# Side-chain changes in a nanobody against a carboxymuconolactone decarboxylase-like protein

The surface this nanobody covers is mostly helical, with a hydrophobic patch of alanine, valine and methionine lying between acidic and basic side chains. Beside it, another helix runs into a threonine-arginine-proline loop. The target is a carboxymuconolactone decarboxylase-like domain-containing protein from Agaricomycetes.

Target sequence: MPNSSSNEAAHKELYDAGIVMRRKVMGDAYVDNQLKQGVSDFMKPMQDLATEAAWGTIWTRPGLELKQRSLIVIALLASQGKEAELAGHIRGAVNNGATEIEIRETLLQTATYSGMPTGMVSFRVGDATIKKLKEEGKLP

Starting nanobody: QLQLVESGGGLVQAGGSMRLSCAASGSVDVLYEGWHRQAPGKQRELVAAILDDDTYYDDSVKGRFTISRDNTKNTVYLQMNSLKVEDTAVYYCARLANTEDYPFYWGQGTQVTVSS

The two are predicted to dock like this:
């Protein structure tokens, strides 16, 4: 039996650590929405890859704090115009202890390197998400 | 290096309680501490975990199982209440080291048998 059980075990290890990290950073409600809304056979490999590779392998590394990792992801998503993902990761950044000011400054920094229309879109997403977090009591 | 030793398993009646312990020998900064189980003929599954100060529970055990940590004894516990026959499995503790190579460490497992 060439390595099938060891490969399966390795994937399981990464997935198990990854799903716990993903829930810690993004919150249970966000993860449940991603996974309980009918992960099709088509989507399952991508969801598994995201959990194993990003959350199990990279987010688990020392050398950057979780807040720093969240701010980097915010900058990338803002620069790429990924609005839904940006909103989710702003919430995740607050879960990791980022302040409204740190999020605003991250978006400003990103805007100056990605262009004004991209910056304006990212600020509208940020403004809406920050307002919701304040209403929820998760930001002052 | 980290060695994990589980204890506390055995035979228990359905509806009963049992507490598993996972003592660690060695001094390694850890990111993740978890309990996993493997029932006969099934894949090993995550049951409960601590990552930093946050806990995770599989839906099948929420409200019945509690994971906790005693840092002074370098020990992680799994309190299992309202046990069901379906909880019968070998229970393994695991830890992920907070290092750049981040190895997983596994205990040897302890059998939990829930009789009806």
């Amino acid at each position: 039996m060439p390595n099938s059980s060891s490969n399966e075990a390795a994937h399981k290890e990464l997935y198990d650590a990854g799903i716990v990290m993903r829930r810690k950073v993004m919150g249970d409600a966000y993860v449940d929405n991603q996974l309980k809304q009918g992960v099709s056979d088509f989507m399952k490999p991508m969801q598994d890859l995201a959990t194993e590779a990003a959350w199990g392998t990279i987010w688990t590394r020392p050398g950057l704090e979780l807040k720093q990792r969240s701010l980097i992801v915010i900058a990338l998503l803002a620069s790429q115009g990924k609005e839904a993902e940006l909103a989710g990761h702003i919430r995740g950044a607050v879960n990791n202890g980022a302040t409204e000011i740190e999020i605003r400054e991250t978006l400003l920094q990103t805007a100056t390197y990605s262009g004004m229309p991209t910056g304006m879109v990212s600020f509208r997403v940020g403004d809406a998400t920050i307002k919701k977090l304040k209403e929820e009591g998760k930001l002052p | 290096q980290l060695q994990l030793v589980e204890s506390g398993g055995g035979l228990v009646q359905a509806g009963g309680s049992m507490r598993l312990s996972c003592a660690a020998s060695g001094s390694v900064d850890v990111l993740y501490e978890g309990w996993h189980r493997q029932a006969p003929g099934k894949q090993r599954e995550l049951v409960a975990a601590i990552l930093d100060d946050d806990t995770y529970y599989d839906d099948s055990v929420k409200g019945r199982f509690t994971i906790s940590r005693d840092n002074t004894k370098n020990t992680v516990y799994l309190q299992m209440n309202s046990l069901k026959v379906e909880d019968t499995a070998v229970y393994y503790c695991a830890r992920l080291a907070n290092t750049e190579d981040y190895p997983f460490y596994w205990g040897q497992g302890t059998q939990v048998t829930v009789s009806s």

Numbering is sequential along each chain and follows no antibody scheme. All structures and binding outcomes here are computational estimates, and none has been measured. Each mutant is made from the baseline, the best nanobody so far, and compared with it.

## p.Leu31Asn/p.Tyr102Trp

Asparagine at 31 in CDR1 with tryptophan at 102 in CDR3 is computed to be strongly unfavorable. In the baseline, Leu31 rests on target Thr60, while Tyr102 lies against target Thr57 and Arg61 and hydrogen-bonds to the Thr57 backbone. The mutant cannot be placed reliably, so lost hydrophobic contact and excess bulk both remain possible causes.

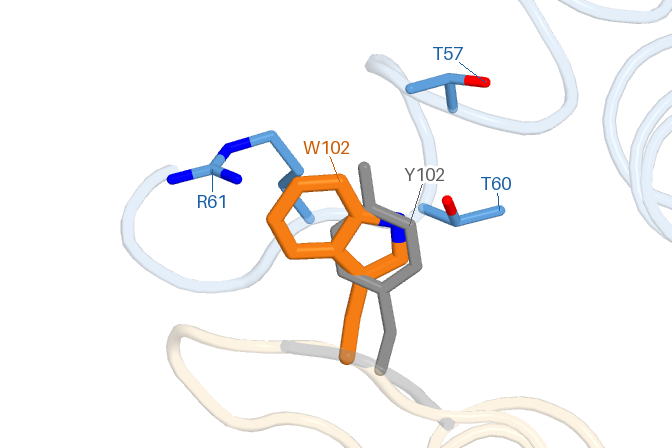
The p.Tyr102Trp change, with the old side chain gray, the new one orange, and target Thr57, Thr60 and Arg61 blue. Each close-up shows one of several predicted models, with close polar atoms joined by dashes; the discussion ignores those that don't recur across predictions.

## p.Thr99Ala

Predicted affinity falls when Thr99 in CDR3 becomes alanine. The threonine only grazes target Pro62, and the mutant has no dependable pose, so the contacts leave this loss unexplained.

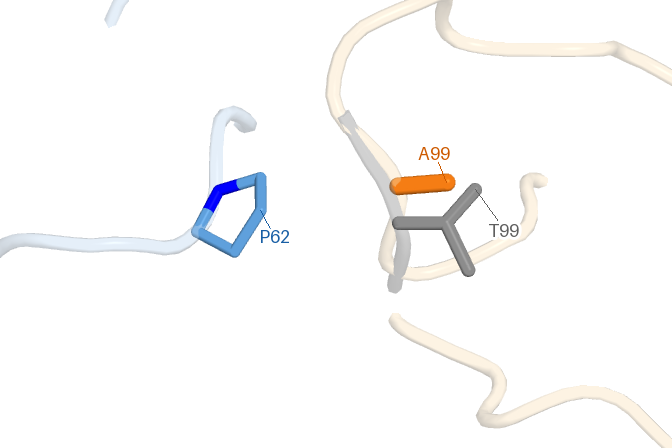
The p.Thr99Ala change beside target Pro62.

## p.Tyr56Trp

Tryptophan in place of Tyr56 makes the modelled interaction much weaker. This CDR2 tyrosine lies across target Val20 and Arg23. A larger ring may not fit there, although the mutant's binding geometry is uncertain.

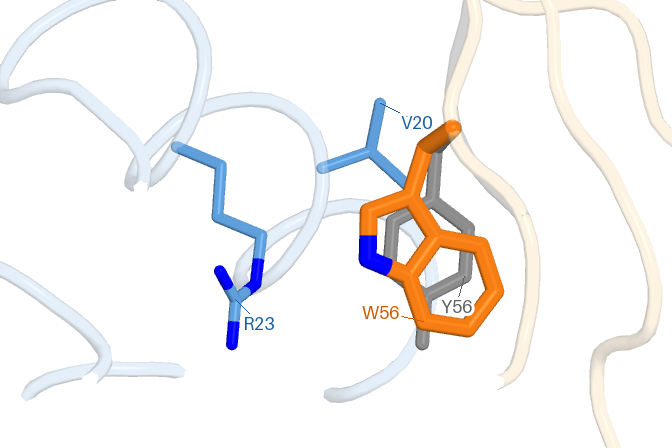
The p.Tyr56Trp mutant laid onto the baseline pose, with target Val20 and Arg23.

## p.Tyr56Asp/p.Tyr102Ala

Aspartate at 56 with alanine at 102 is predicted to be highly deleterious. The changes remove the rings that cover target Val20 and Arg23 in one place and Thr57 and Arg61 in another. No convincing pose emerges, and the cost cannot be divided between them.

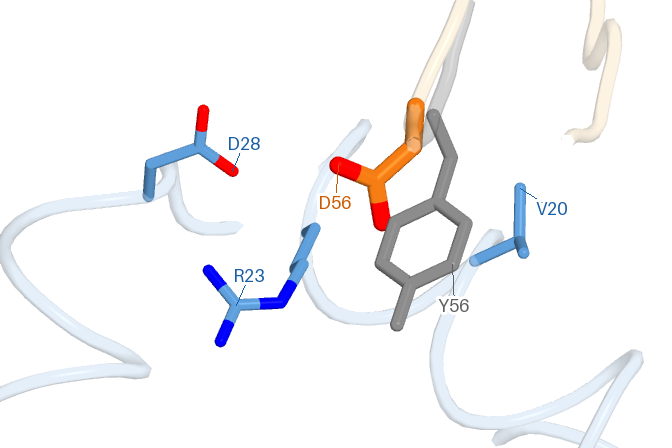
The p.Tyr56Asp change laid onto the baseline pose, near target Val20, Arg23 and Asp28.

## p.Tyr102Lys

With lysine at 102, predicted affinity rises, and this mutant becomes the baseline. Lys102 keeps the hydrogen bond to the target Thr57 backbone and packs against Thr57 and Thr60, while binder Leu96 loses its contact with Thr60. A flexible chain ending in an amine plausibly suits a backbone carbonyl near the end of a helix. The gain comes despite the nearby positive charge of target Arg61.

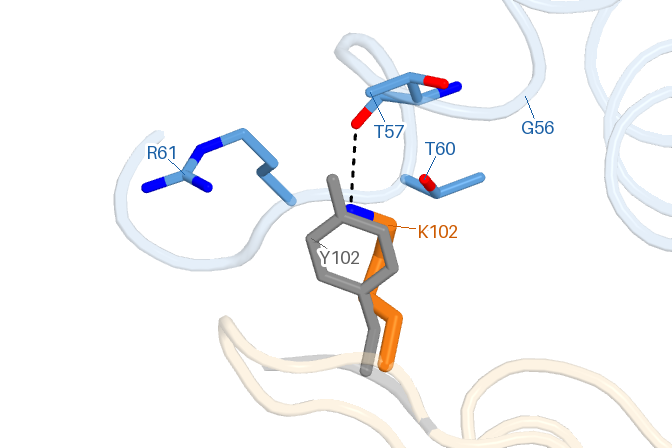
The p.Tyr102Lys change among target Gly56, Thr57, Thr60 and Arg61.

## p.Thr99Gly/p.Glu100Pro

The mutant with glycine at 99 and proline at 100 is inferior by the score. Position 99 still only brushes target Pro62, but proline cannot reproduce the salt bridge from Glu100 to target Arg61. Binder Lys102 also loses its hydrogen bond and packing with target Thr57, suggesting that these backbone-altering residues reshape CDR3.

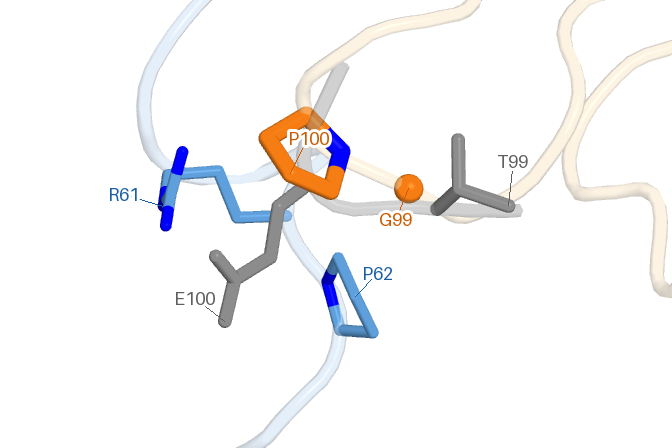
The p.Thr99Gly/p.Glu100Pro changes beside target Arg61 and Pro62.

## p.Asp54Ser/p.Asn98Arg

Serine at 54 with arginine at 98 is computed to be favorable, and both are carried forward. Ser54 packs against target Lys24 where aspartate formed a salt bridge, and binder Asp52 loses its bridge to that lysine too. Arg98 hardly reaches target Pro62. Elsewhere, binder Leu31 gains contact with target Met21, and binder Leu96 returns to target Thr60. This packing may outweigh the lost charge pairs, but neither change can be credited alone.

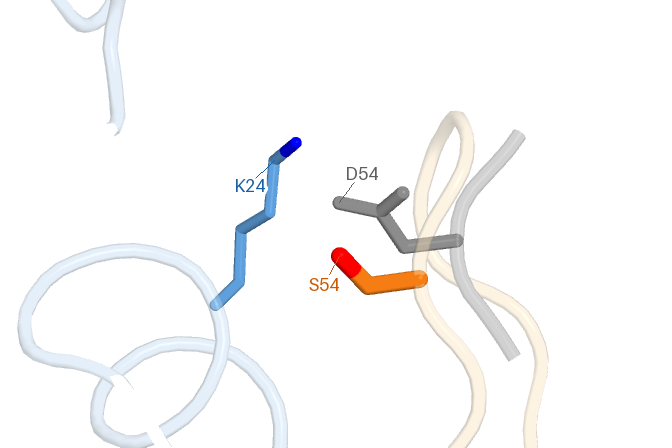
The p.Asp54Ser change next to target Lys24.

## p.Ser54Asn/p.Arg98Phe

Changing the same positions to asparagine and phenylalanine makes predicted affinity fall sharply. Baseline Ser54 sits against target Lys24, and Arg98 skims target Pro62. Without a trustworthy mutant pose, the cause stays open.

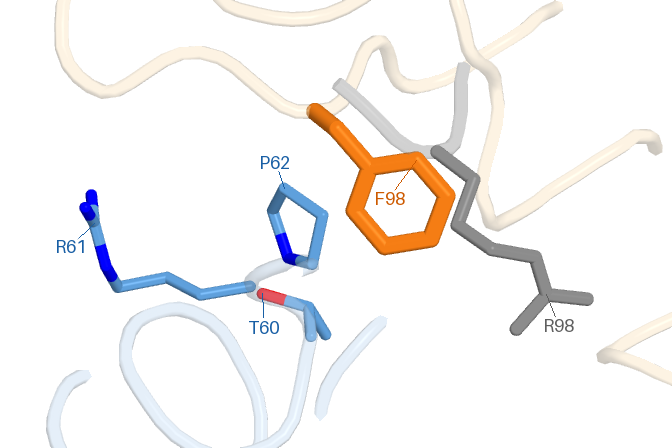
The p.Arg98Phe change near target Thr60, Arg61 and Pro62.

## p.Leu31Gln

Glutamine at 31 is predicted to be deleterious. Leucine spans target Met21 and Thr60, whereas glutamine keeps only the threonine contact. A polar amide is probably a poorer partner for methionine than a branched hydrocarbon is.

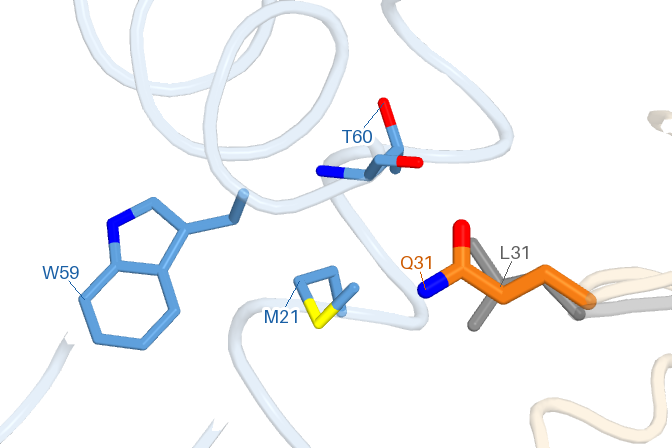
The p.Leu31Gln change with target Met21, Trp59 and Thr60.

## p.Tyr56Asp/p.Glu100Leu

Aspartate at 56 combined with leucine at 100 is far inferior by the score. Baseline Glu100 now has only glancing contact with target Arg61 and Pro62, while Tyr56 still covers target Val20 and Arg23. Losing the ring is therefore the likelier cause, though the changes are not separated and the mutant's placement is unreliable.

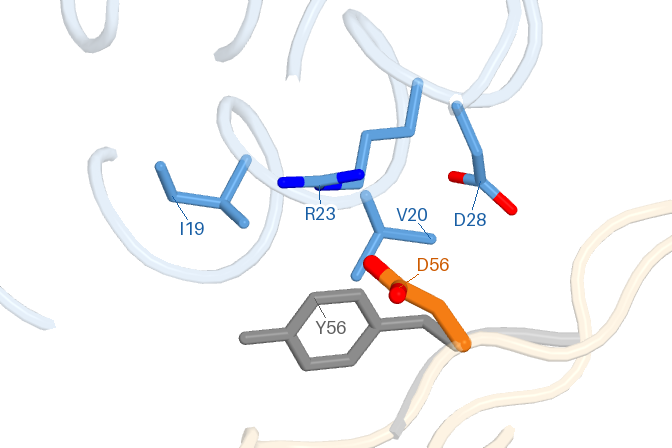
The p.Tyr56Asp change laid onto the baseline pose, with target Ile19, Val20, Arg23 and Asp28.

## p.Phe104Asn

The modelled interaction gets weaker when Phe104 in CDR3 becomes asparagine. The ring rests on target Glu13 and Ala17, but the smaller amide scarcely meets Glu13. Binder Leu31, His36 and Leu96 also lose packing, and binder Lys62 approaches the like-charged target Arg23. Although binder Arg98 settles onto target Pro62, the pattern suggests that the ring helps seat the whole interface.

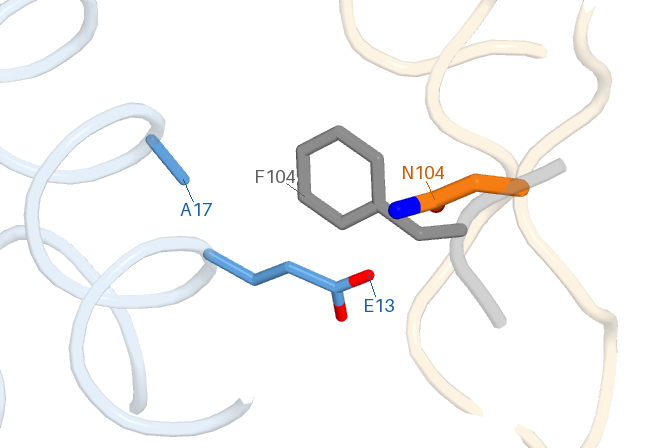
The p.Phe104Asn change beside target Glu13 and Ala17.

## p.Leu31Val/p.Asp52Gly

Shortening Leu31 to valine and Asp52 to glycine is computed to be very unfavorable. Val31 loses target Thr60 and only just reaches Met21, while Gly52 gives up most of the contact with target Lys24. The hydrogen bond from binder Gln43 to target Glu8 also disappears. Lost reach at either position could be responsible.

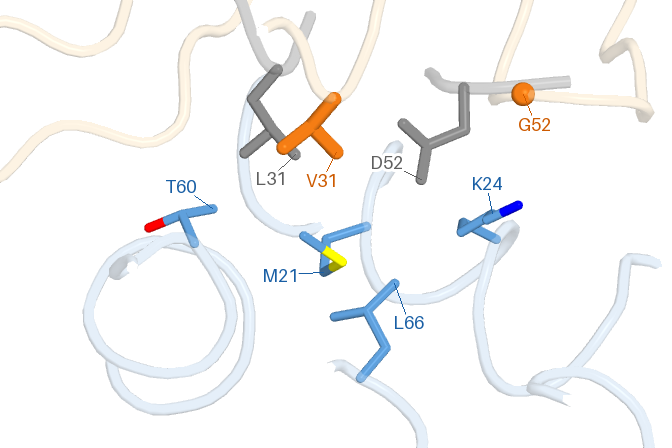
The p.Leu31Val/p.Asp52Gly changes with target Met21, Lys24, Thr60 and Leu66.

## p.Leu51Val

Valine at 51 in CDR2 brings a steep fall in predicted affinity. Leucine contacts target Val20, Met21 and Lys24, and valine no longer reaches the lysine. Binder Lys102 also loses its hydrogen bond to target Thr57, so removing a single carbon may disturb the fit well beyond CDR2.

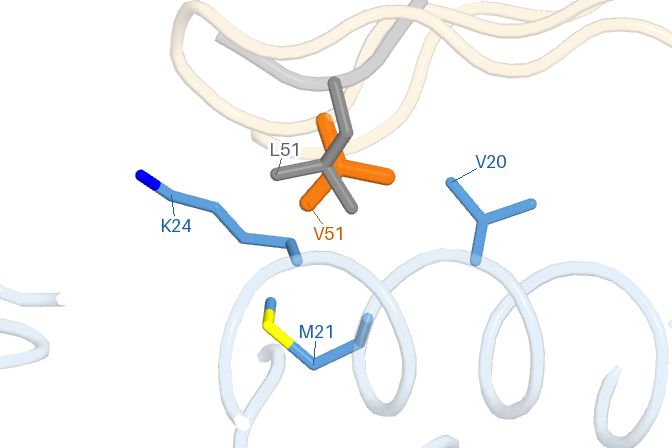
The p.Leu51Val change against target Val20, Met21 and Lys24.

## p.Leu51Ile/p.Arg98Asn

Isoleucine at 51 with a return to asparagine at 98 is predicted to be beneficial, and the pair enters the baseline. Ile51 preserves the contacts with target Val20, Met21 and Lys24, while Asn98 lightly brushes target Thr60 and Pro62. Binder Asp52 regains its salt bridge to Lys24, and binder Gln43 loses its hydrogen bond to target Glu8. Leucine's volume with different branching may fit the patch better, but the contribution of isoleucine is not isolated.

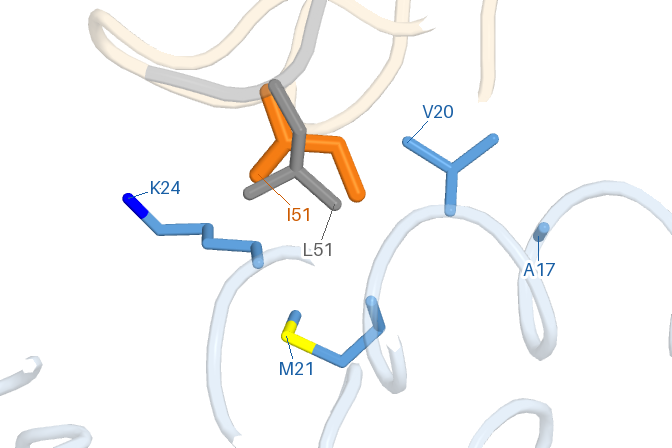
The p.Leu51Ile change among target Ala17, Val20, Met21 and Lys24.

## p.Ile51Leu/p.Lys102Gly

With leucine back at 51 and glycine at 102, the modelled interaction gets far weaker. Leucine touches the same target residues as isoleucine, but glycine loses the hydrogen bonds to target Thr57 and Thr60 and holds no stable contact. Binder Ser54 also stops packing against target Lys24. A new salt bridge from binder Asp53 to that lysine and contact between binder Phe104 and target Ala17 do not compensate. The loss of Lys102 probably dominates, though both changes may contribute.

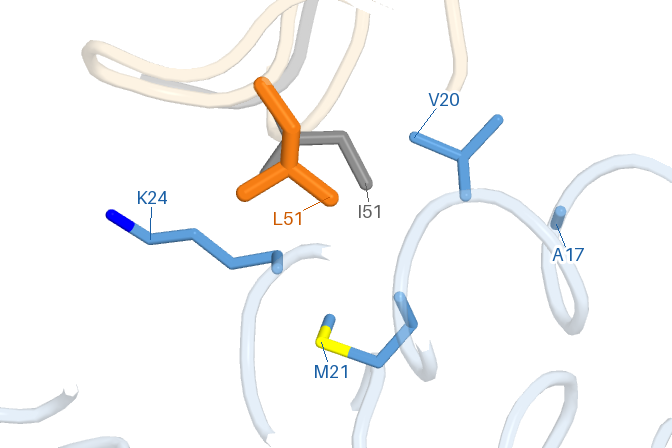
The p.Ile51Leu change among target Ala17, Val20, Met21 and Lys24.

## p.Phe104Arg

Arginine at 104 is computed to be highly unfavorable. It trades ring packing on target Glu13 for a hydrogen bond to that residue's backbone, and forms no salt bridge. Binder Leu46 and Tyr56 gain contact with target Ile19, but binder His36 and Leu96 lose packing, and Ser54 loses a hydrogen bond to target Lys24. The glutamate seems more useful to position 104 as a surface than as a charge.

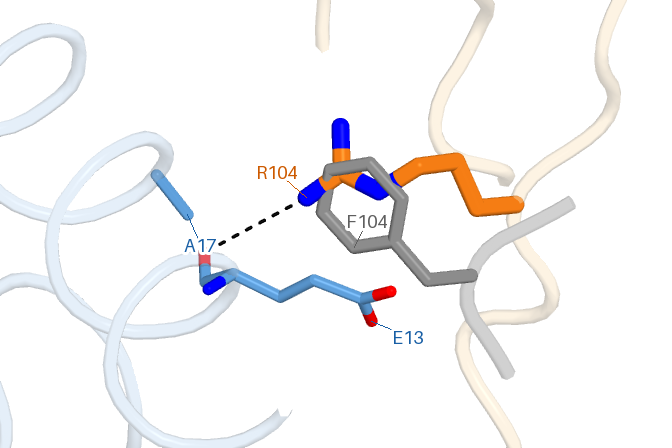
The p.Phe104Arg change beside target Glu13 and Ala17.

## The resulting nanobody

The best design of the series carries p.Leu51Ile/p.Asp54Ser/p.Tyr102Lys. It is far superior to the start by the score, and its interface is predicted with moderate confidence.

Final sequence: QLQLVESGGGLVQAGGSMRLSCAASGSVDVLYEGWHRQAPGKQRELVAAIIDDSTYYDDSVKGRFTISRDNTKNTVYLQMNSLKVEDTAVYYCARLANTEDKPFYWGQGTQVTVSS

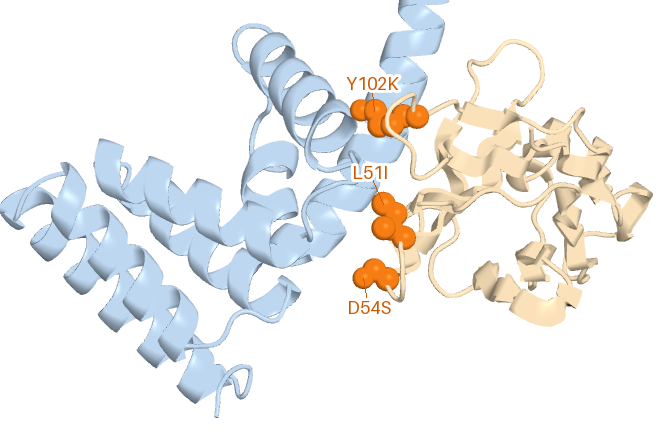
The final complex, with the target pale blue, the binder pale orange and the side chains of p.Leu51Ile/p.Asp54Ser/p.Tyr102Lys as orange spheres.

## What this target wants from a binder

The predictions favor hydrophobic cover over target Val20 and Met21: isoleucine or leucine at binder position 51, leucine at 31 and tyrosine at 56. At target Glu13 they favor the ring of Phe104. Binder Tyr32, His36, Leu46, Ala49 and Trp106 also line this helix, and Asp59 pairs with target Lys36, but none of these is varied here.

Among polar contacts, the models prefer lysine at 102, a long donor that reaches the target Thr57 backbone and Thr60. Binder Asp52 and Ser54 engage target Lys24, although the evidence for each comes only from paired changes.

The predictions argue against valine at 51, tryptophan at 56, glutamine at 31, and asparagine or arginine at 104. Pairs that put aspartate at 56 or strip the side chain at 102 also fare poorly. Binder Thr99 and Glu100 are best retained, since every mutant that alters them has lower predicted affinity, even where their direct contact is slight.